Substitutions in a minibinder against a collagen triple helix repeat-containing protein

The target is a collagen triple helix repeat-containing protein from Pseudomonadota, or possibly one domain of it.

Target sequence: MTDLLIVQEVEILAEEAQDSVLVEQVEETEIVELGQQGPPGRPGEPGPAGGSSVQRTAGTNLSALLAVYELNGVVRALSADDALHIDLLVGITLTAAQAGELVNVQRLGAIEDPGWNWVPGRVYLGANGALTQAPPTSGFDLLIGSATSTTRIALNLQDPISLE

Starting binder, a helical design of 80 residues: SFILEEAYREAERILGGREPALLEAMREVVEAMRGPPEDPARDQLREAQREAKASPNKKESREAMKVFRRAFKEALKAAQ

Backbone model:
């Protein structure tokens, strides 16, 4: 007796359904493409602002929308209490990646994600790269930016303030 | 707020009459901590940090900021 279920791992198309067709709207023809733009925009909404993302190598499995630091050629999730790496923040991931894969990272502009549910107001670095609206009382106060709607953060990365 | 007032006086002593912009930024933190939510005080502390980094008196400004940030953290704990 054998299980006839075949697990299909062809969900790649869902990830690839992508707004790269909007490249011509970016109107910065002199821009050098880095191969990957930010995540696809939703229908009827603008995609990620500008082409300010860069590619980095993931040092571990990373989901999208994490704050990451760079050291020794790879990026990893940054925690607000990580005094060794708090000054090495490079931006927010726009894509998920397995260890060793390329991940898109954004430092400037705004990020939109339909899964977010922010209250308009400040957004800070939390644990393990998570973004939080609970202002830190220990570790480091690192401002990520401001939620300008329930699904949009305008990045405003600032130097960390030590609360140690 | 008493803790932060004491730290402000110590910062003033460390700076020795220099850096009026930094001292004013620290005064703004003290004032913001008298009110409700800490977000305004954090904004003012960020401004003080920027003033200290721009200061030509690096050593004194870093020392004053260290004393002041330490008191800010203690004030946050006391508000809990």
């Amino acid at each position: 007796m054998t299980d006839l279920l075949i697990v299909q791992e062809v969900e790649i198309l869902a990830e690839e359904a992508q707004d790269s067709v909007l490249v011509e709207q970016v109107e910065e023809t002199e821009i050098v493409e880095l191969g990957q733009q930010g995540p696809p925009g939703r229908p009827g909404e603008p995609g990620p602002a500008g082409g300010s993302s860069v590619q980095r190598t993931a040092g571990t499995n990373l989901s999208a929308l994490l704050a990451v630091y760079e050291l020794n050629g790879v990026v990893r999730a940054l925690s607000a209490d990580d005094a060794l790496h708090i000054d090495l923040l490079v931006g927010i991931t726009l894509t998920a990646a397995q260890a060793g894969e390329l991940v898109n990272v954004q430092r400037l502009g705004a990020i939109e994600d339909p899964g977010w549910n922010w209250v308009p107001g400040r957004v800070y670095l939390g644990a393990n790269g998570a973004l939080t609206q609970a202002p830190p009382t220990s570790g480091f106060d690192l401002l990520i930016g401001s939620a300008t709607s329930t699904t949009r953060i305008a990045l405003n990365l600032q130097d960390p303030i030590s609360l140690e | 707020s008493f803790i932060l007032e004491e730290a402000y006086r110590e910062a003033e002593r460390i700076l020795g009459g220099r850096e009026p912009a930094l001292l004013e930024a620290m005064r703004e933190v003290v004032e913001a901590m008298r009110g409700p939510p800490e977000d305004p005080a954090r904004d003012q502390l960020r401004e003080a940090q920027r003033e200290a980094k721009a200061s030509p008196n690096k050593k004194e400004s870093r020392e004053a900021m260290k004393v002041f940030r330490r008191a800010f953290k203690e004030a946050l704990k006391a508000a809990q």

The site on the target comprises the strand residues Arg122, Tyr124 and Leu143, a loop from Pro135 to Asp141, and the end of the chain, Gln158 to Glu164. Every residue numbered above 80 here is the target's, and the others named are the binder's. Structures and binding outcomes alike come from computer models of the interface, not from measurement. Each candidate is made from and ranked against the working design, the best variant up to that point.

Q: Binder Phe2, in helix 1, has no steady target contact, and Glu38, in helix 3, only grazes target Pro135. Do F2R and E38T together reduce the binder's predicted affinity?

A: No, predicted affinity rises greatly, and this candidate becomes the working design. Neither new residue holds a target contact, but the pairings elsewhere shift. Salt bridges form from Asp39 to target Arg122 and from Arg50 to target Asp159, while Lys53 loses its bridge to Asp159. Arg46 trades its bridge with Asp141 for a hydrogen bond to the Asp159 backbone. Helix 3 may be seated better, though neither substitution can be credited alone.

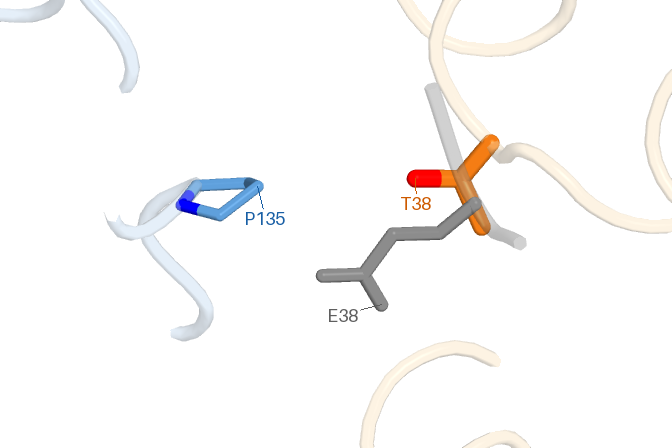
E38T beside target Pro135, with the old side chain gray, the new one orange and the target blue. Here and below, any dashes link polar atoms that lie close in one sampled model; a bond that most other predictions lack is treated as absent in the text.

Q: Binder Lys73, in helix 4, rests against target Ser138 and hydrogen bonds to the Leu163 backbone. Estimate whether K73S improves, impairs or maintains binding.

A: It likely impairs binding in the model and is set aside. Serine touches Leu163 and hydrogen bonds to the Thr137 and Leu163 backbones, but the Ser138 contact and the Arg50 salt bridge are gone. Arg46 regains Asp141 while sitting near the like-charged target Arg122. These costs may outweigh the added bonds.

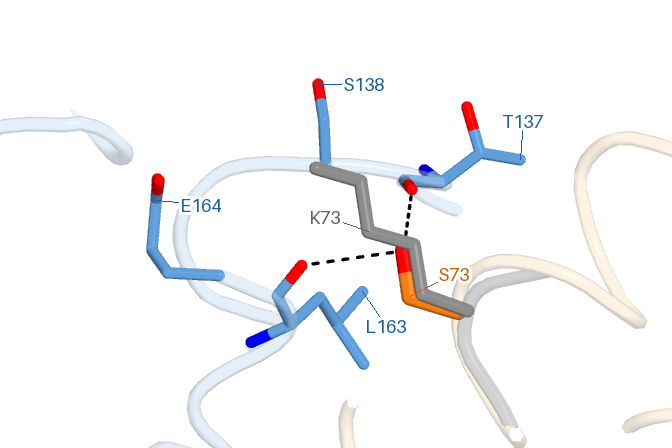
K73S with target Thr137, Ser138, Leu163 and Glu164.

Q: Binder Leu76, in helix 4, lies against target Thr137 and Leu163. L76Q: keep or toss, binding-wise?

A: Toss; predicted binding worsens greatly, and the model cannot place the binder reliably. Glutamine is similar in size but polar, and its amide probably makes a poor neighbor for the greasy side chain of Leu163.

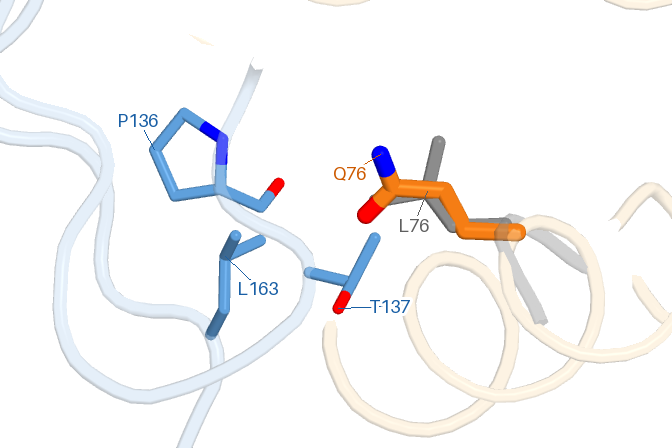
L76Q laid onto the earlier pose, with target Pro136, Thr137 and Leu163.

Q: Consider R34P with K73R. Binder Arg34, in helix 2, has no lasting target contact, while Lys73 meets Ser138 and the Leu163 backbone. Does the pair raise, lower or preserve binding?

A: It lowers predicted binding sharply and is dropped. Arg73 holds Leu163 but leaves Ser138, and the helix 3 pairings revert to their starting arrangement. Pro34 makes no steady contact, though proline could distort helix 2. Either substitution may be responsible.

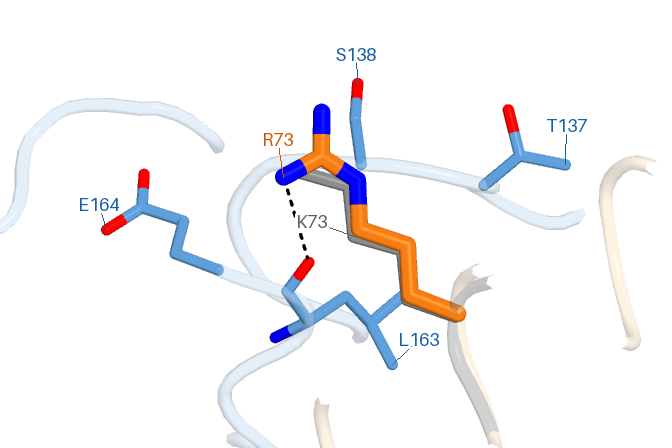
K73R with target Thr137, Ser138 and Leu163, the old binder laid onto the new pose.

Q: Binder Arg50, in helix 3, hydrogen bonds to target Gln158 and forms a salt bridge with Asp159. Does R50M reduce affinity?

A: Yes, computed affinity falls steeply, so Arg50 stays. Methionine is uncharged and finds no steady partner. In this working design, where Arg50 is engaged, losing its polar links plausibly accounts for the fall.

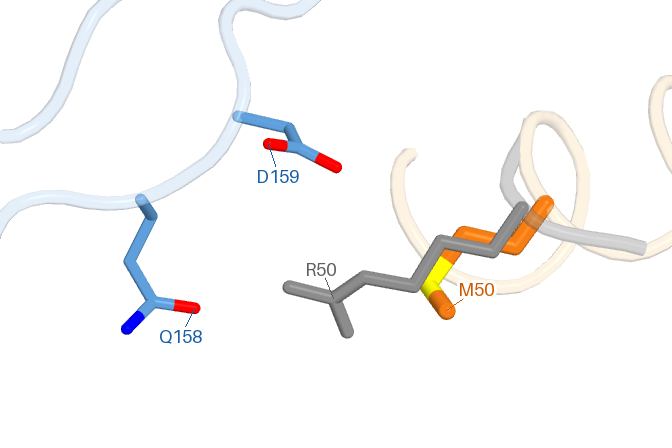
R50M with target Gln158 and Asp159.

Q: Binder Asp39, in helix 3, sits against target Arg122 in a salt bridge and hydrogen bonds to Tyr124. Estimate whether D39K improves, impairs or maintains binding.

A: It is predicted to impair binding severely and is rejected. No dependable bound structure emerges. Lysine presumably puts a positive charge beside Arg122, and it cannot accept a hydrogen bond from the tyrosine as aspartate can.

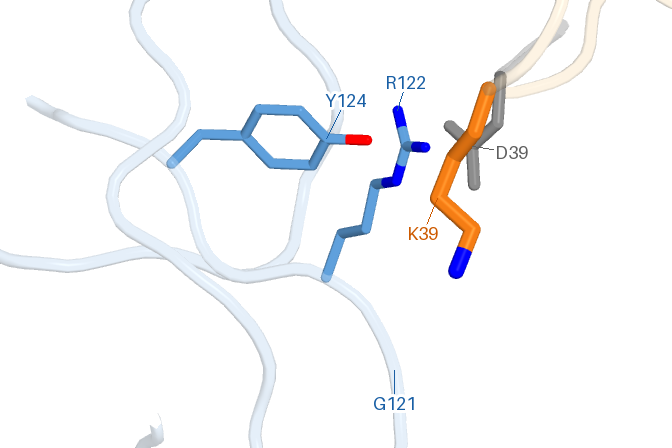
D39K laid onto the earlier pose, with target Gly121, Arg122 and Tyr124.

Q: Binder Phe72, in helix 4, presses against target Leu163. F72Y: keep or toss?

A: Toss; modelled binding is far weaker, and the binder's placement becomes uncertain. Tyrosine adds only a hydroxyl, which suggests that this nonpolar contact lacks either the room or a hydrogen bonding partner for it.

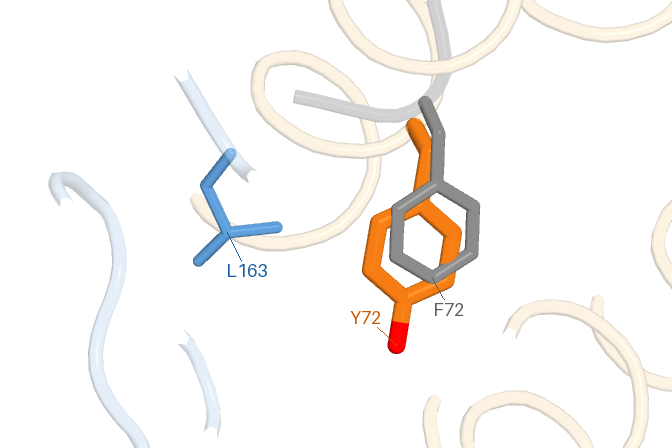
F72Y with target Leu163.

Q: Consider L45M, in helix 3, where the binder's leucine touches target Ile161. Does it raise, lower or preserve binding?

A: It raises predicted binding and joins the working design. Met45 keeps the Ile161 contact, and binder Gln49 now leans on Ile161 too. The flexible, unbranched methionine may fit the isoleucine more comfortably while keeping the contact hydrophobic.

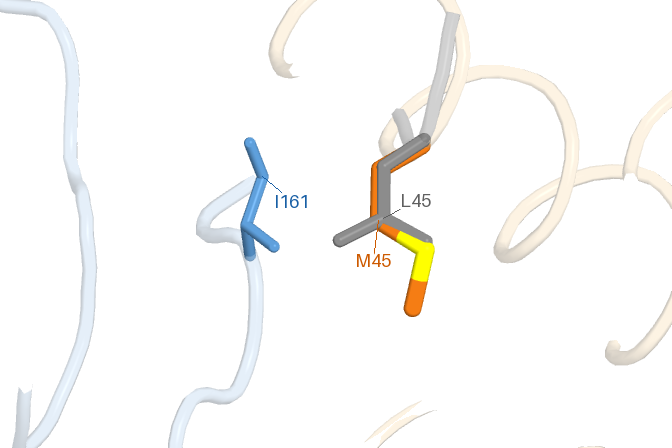
L45M with target Ile161.

Q: Binder Asn57 lies in a loop and has no steady contact with the target. Does N57Y reduce affinity?

A: No, computed affinity increases, and N57Y is carried forward. Tyr57 has no steady target contact either, and Gln49 stops leaning on Ile161. The contacts do not explain the gain.

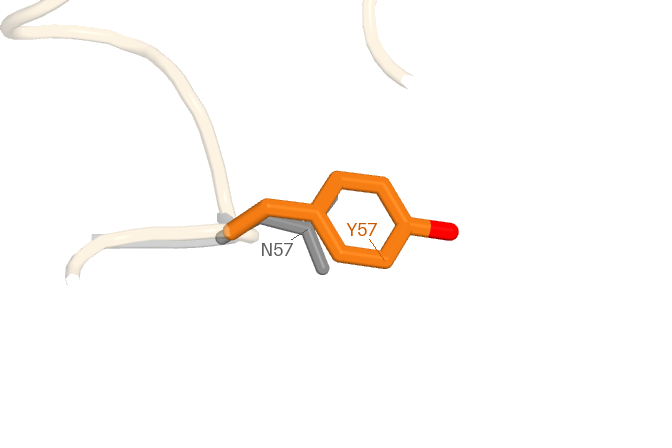
N57Y, with no target residue near enough to draw.

Q: In the current working design, binder Arg50 only brushes target Asp159. Estimate whether R50G improves, impairs or maintains binding.

A: It likely maintains binding, as the prediction is about level, and the working design keeps Arg50. Glycine makes no steady contact, while Arg46 settles against Asp159. The contrast with R50M may reflect the background: that substitution removes an engaged arginine, whereas this one removes a nearly idle one.

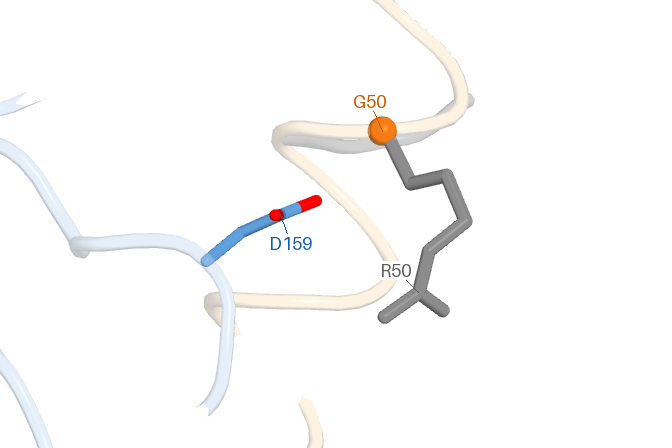
R50G with target Asp159.

Q: Binder Arg42, in helix 3, lies on target Pro135, hydrogen bonds to the Pro136 backbone and forms a salt bridge with Asp141. Lys77, in helix 4, just reaches Thr137. R42N with K77N: keep or toss?

A: Toss; predicted binding worsens greatly, with no trustworthy arrangement of the complex. Asparagine lacks arginine's reach and charge, making position 42 the likelier cause, although the pair does not isolate it.

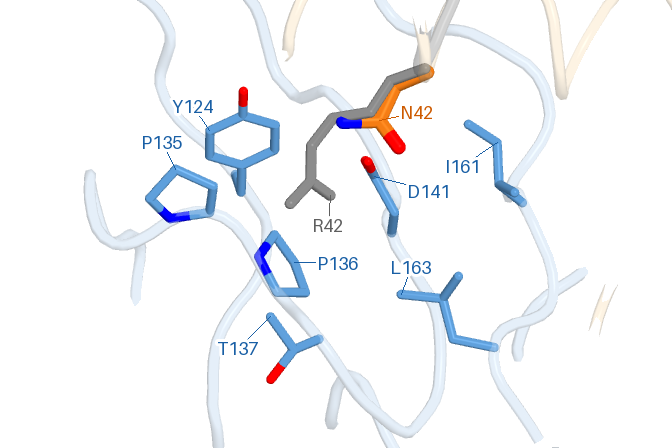
R42N laid onto the earlier pose, with target residues including Pro135, Pro136 and Asp141.

Q: Consider R46V with F72Y. Binder Arg46, in helix 3, runs along target Gln158 and Ile161 and hydrogen bonds to the Asp159 backbone, while Phe72 meets Leu163. Does the pair raise, lower or preserve binding?

A: It lowers modelled binding greatly, leaves the binder without a reliable position and is discarded. Valine's side chain cannot supply the hydrogen bond, but F72Y is damaging alone, so this candidate says little about R46V.

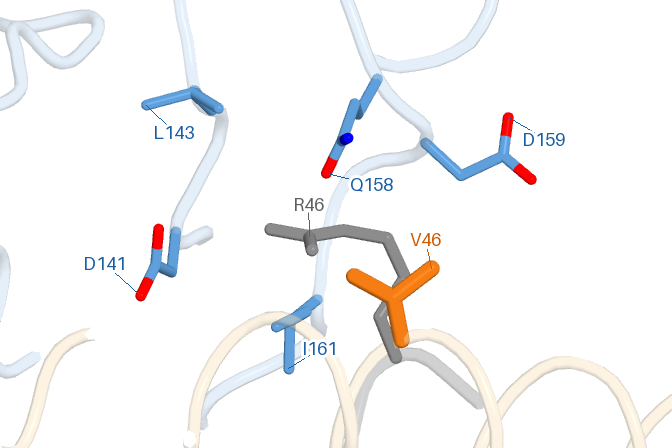
R46V with target Asp141, Leu143, Gln158, Asp159 and Ile161.

Q: Binder Glu10, in helix 1, has no steady target contact. Gln49, in helix 3, hydrogen bonds to the backbones of target Pro160 and Ser162. Do E10R and Q49M together reduce affinity?

A: Yes, predicted affinity decreases, and neither is kept. Arg10 finds no target partner, and Met49 touches Asp159 and Ile161 without hydrogen bonding. Arg46 leaves the Asp159 backbone for Asp141, close to the like-charged Arg122, and Lys53 bridges to Asp159. Asp39 loses its salt bridge and Lys73 its Ser138 contact. The glutamine amide may help hold the target's tail in register, though E10R could also contribute.

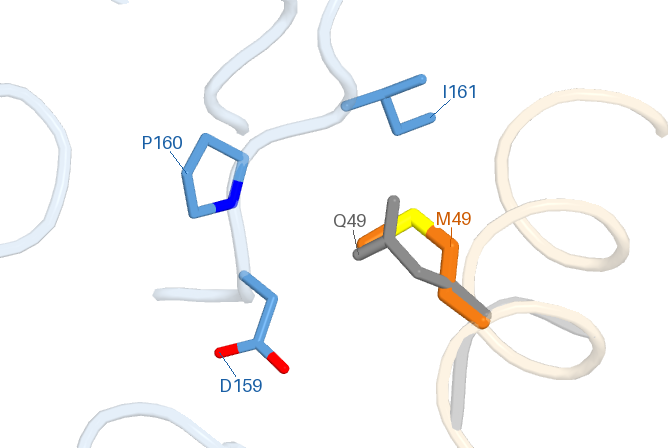
Q49M with target Asp159, Pro160 and Ile161, the old binder laid onto the new pose.

Q: Binder Arg46 contacts target Gln158, Ile161 and the Asp159 backbone. Estimate whether R46H alone improves, impairs or maintains binding.

A: It is expected to impair binding severely, so Arg46 stays. The model yields no convincing complex. Histidine is shorter, stiffer and mostly neutral, and probably cannot both lie along the tail and reach its backbone.

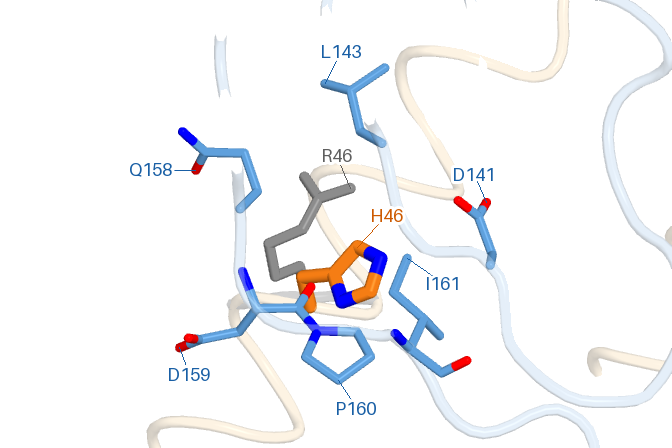
R46H laid onto the earlier pose, with target residues including Gln158, Asp159 and Ile161.

Q: Binder Arg42 engages target Pro135, Pro136 and Asp141, while Gln80, at the binder's nonhelical end, rests on Thr137. R42M with Q80I: keep or toss?

A: Toss; computed binding is far worse, and the docking is unreliable. Methionine retains much of arginine's length but cannot make its salt bridge or donate its hydrogen bond. That loss may be enough, though the effect of Q80I cannot be separated.

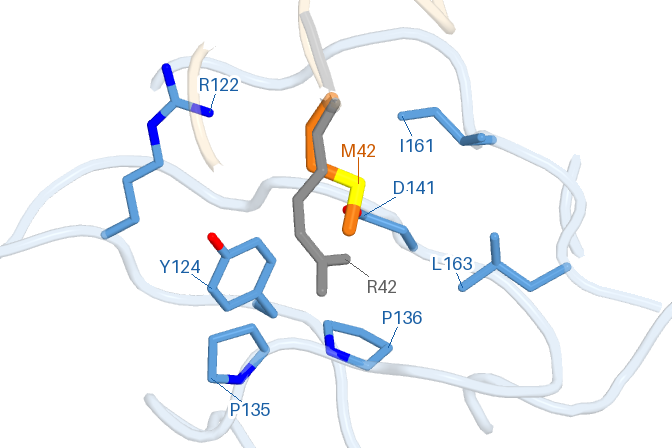
R42M laid onto the earlier pose, with target residues including Pro135, Pro136 and Asp141.

Q: Consider K73L with L76A, both in helix 4. Binder Lys73 meets target Ser138 and the Leu163 backbone, and Leu76 nestles against Leu163. Does the pair raise, lower or preserve binding?

A: It lowers predicted binding sharply, gives no credible bound structure and is not kept. Leucine's side chain cannot replace the lysine's hydrogen bond, and alanine probably leaves Leu163 less covered. Other single substitutions at each position also fare badly, so both may contribute.

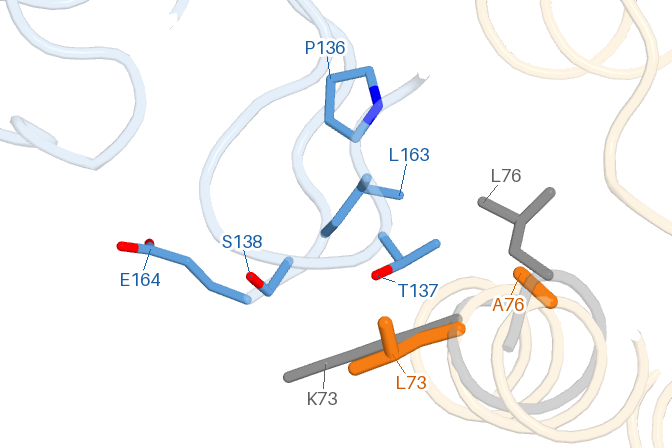
K73L and L76A laid onto the earlier pose, with target residues including Thr137, Ser138 and Leu163.

Q: Binder Arg42 combines a salt bridge to target Asp141 with contacts to Pro135 and the Pro136 backbone. Does R42K reduce affinity?

A: Yes, predicted affinity drops greatly, and Arg42 stays. Lysine keeps the salt bridge and touches Ile161, but both proline contacts disappear, and Gln80 leaves Thr137. Charge alone seems insufficient: arginine's broad guanidinium group can probably serve Asp141 and the loop backbone at once.

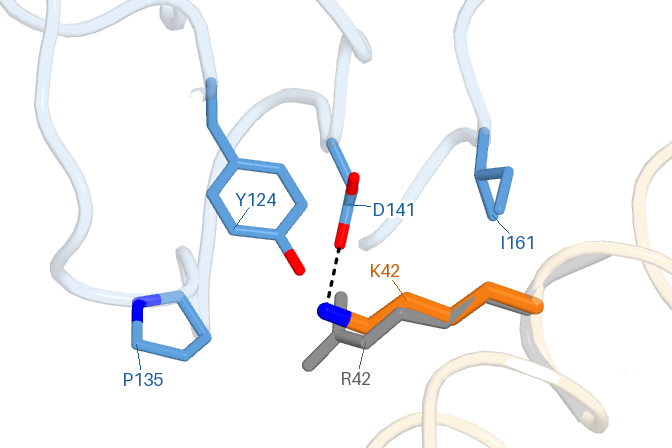
R42K with target Tyr124, Pro135, Asp141 and Ile161, the old binder laid onto the new pose.

The highest ranked variant carries F2R, E38T, L45M and N57Y. It is predicted to bind far better than the starting design, with a confidently modelled interface.

Its sequence: SRILEEAYREAERILGGREPALLEAMREVVEAMRGPPTDPARDQMREAQREAKASPYKKESREAMKVFRRAFKEALKAAQ

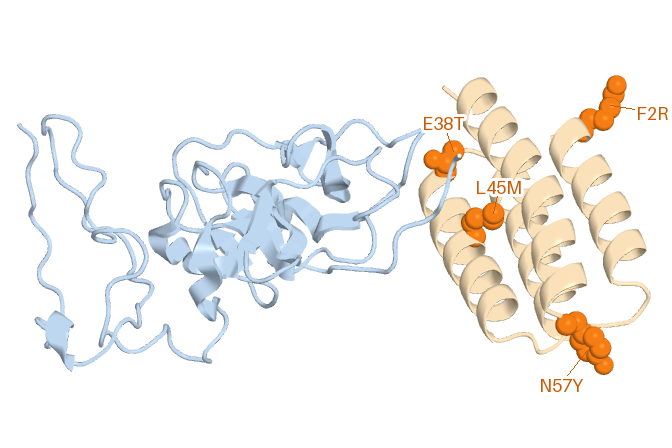
The final complex, with the target pale blue, the binder pale orange and side chains that differ from the start as orange spheres.

The predictions favor a binder that meets this target with helices 3 and 4. On helix 3, they favor acidic Asp39 and Asp43 facing target Arg122, with Asp39 also bonding to Tyr124. They favor arginine at 42, for Asp141 and the proline loop, and at 46, for the target's tail. Gln49 supplies an amide for the tail's backbone, although it is varied only in a pair. Methionine is preferred to leucine at 45, against Ile161, and Arg50 appears to matter only when it is engaged.

On helix 4, the predictions favor nonpolar Phe72 and Leu76 around target Leu163, with Lys73 reaching both its backbone and Ser138. Binder Arg69 and Gln80 add contacts to Ser162 and Thr137. Tyr57 and the pairing of Arg2 with Thr38 are favored without any steady target contact. The changes to avoid, by these predictions, are a positive charge at 39, added polar groups at 72 or 76, a short side chain at 73, and replacement of Arg46 or Arg42, where even lysine at 42 falls short.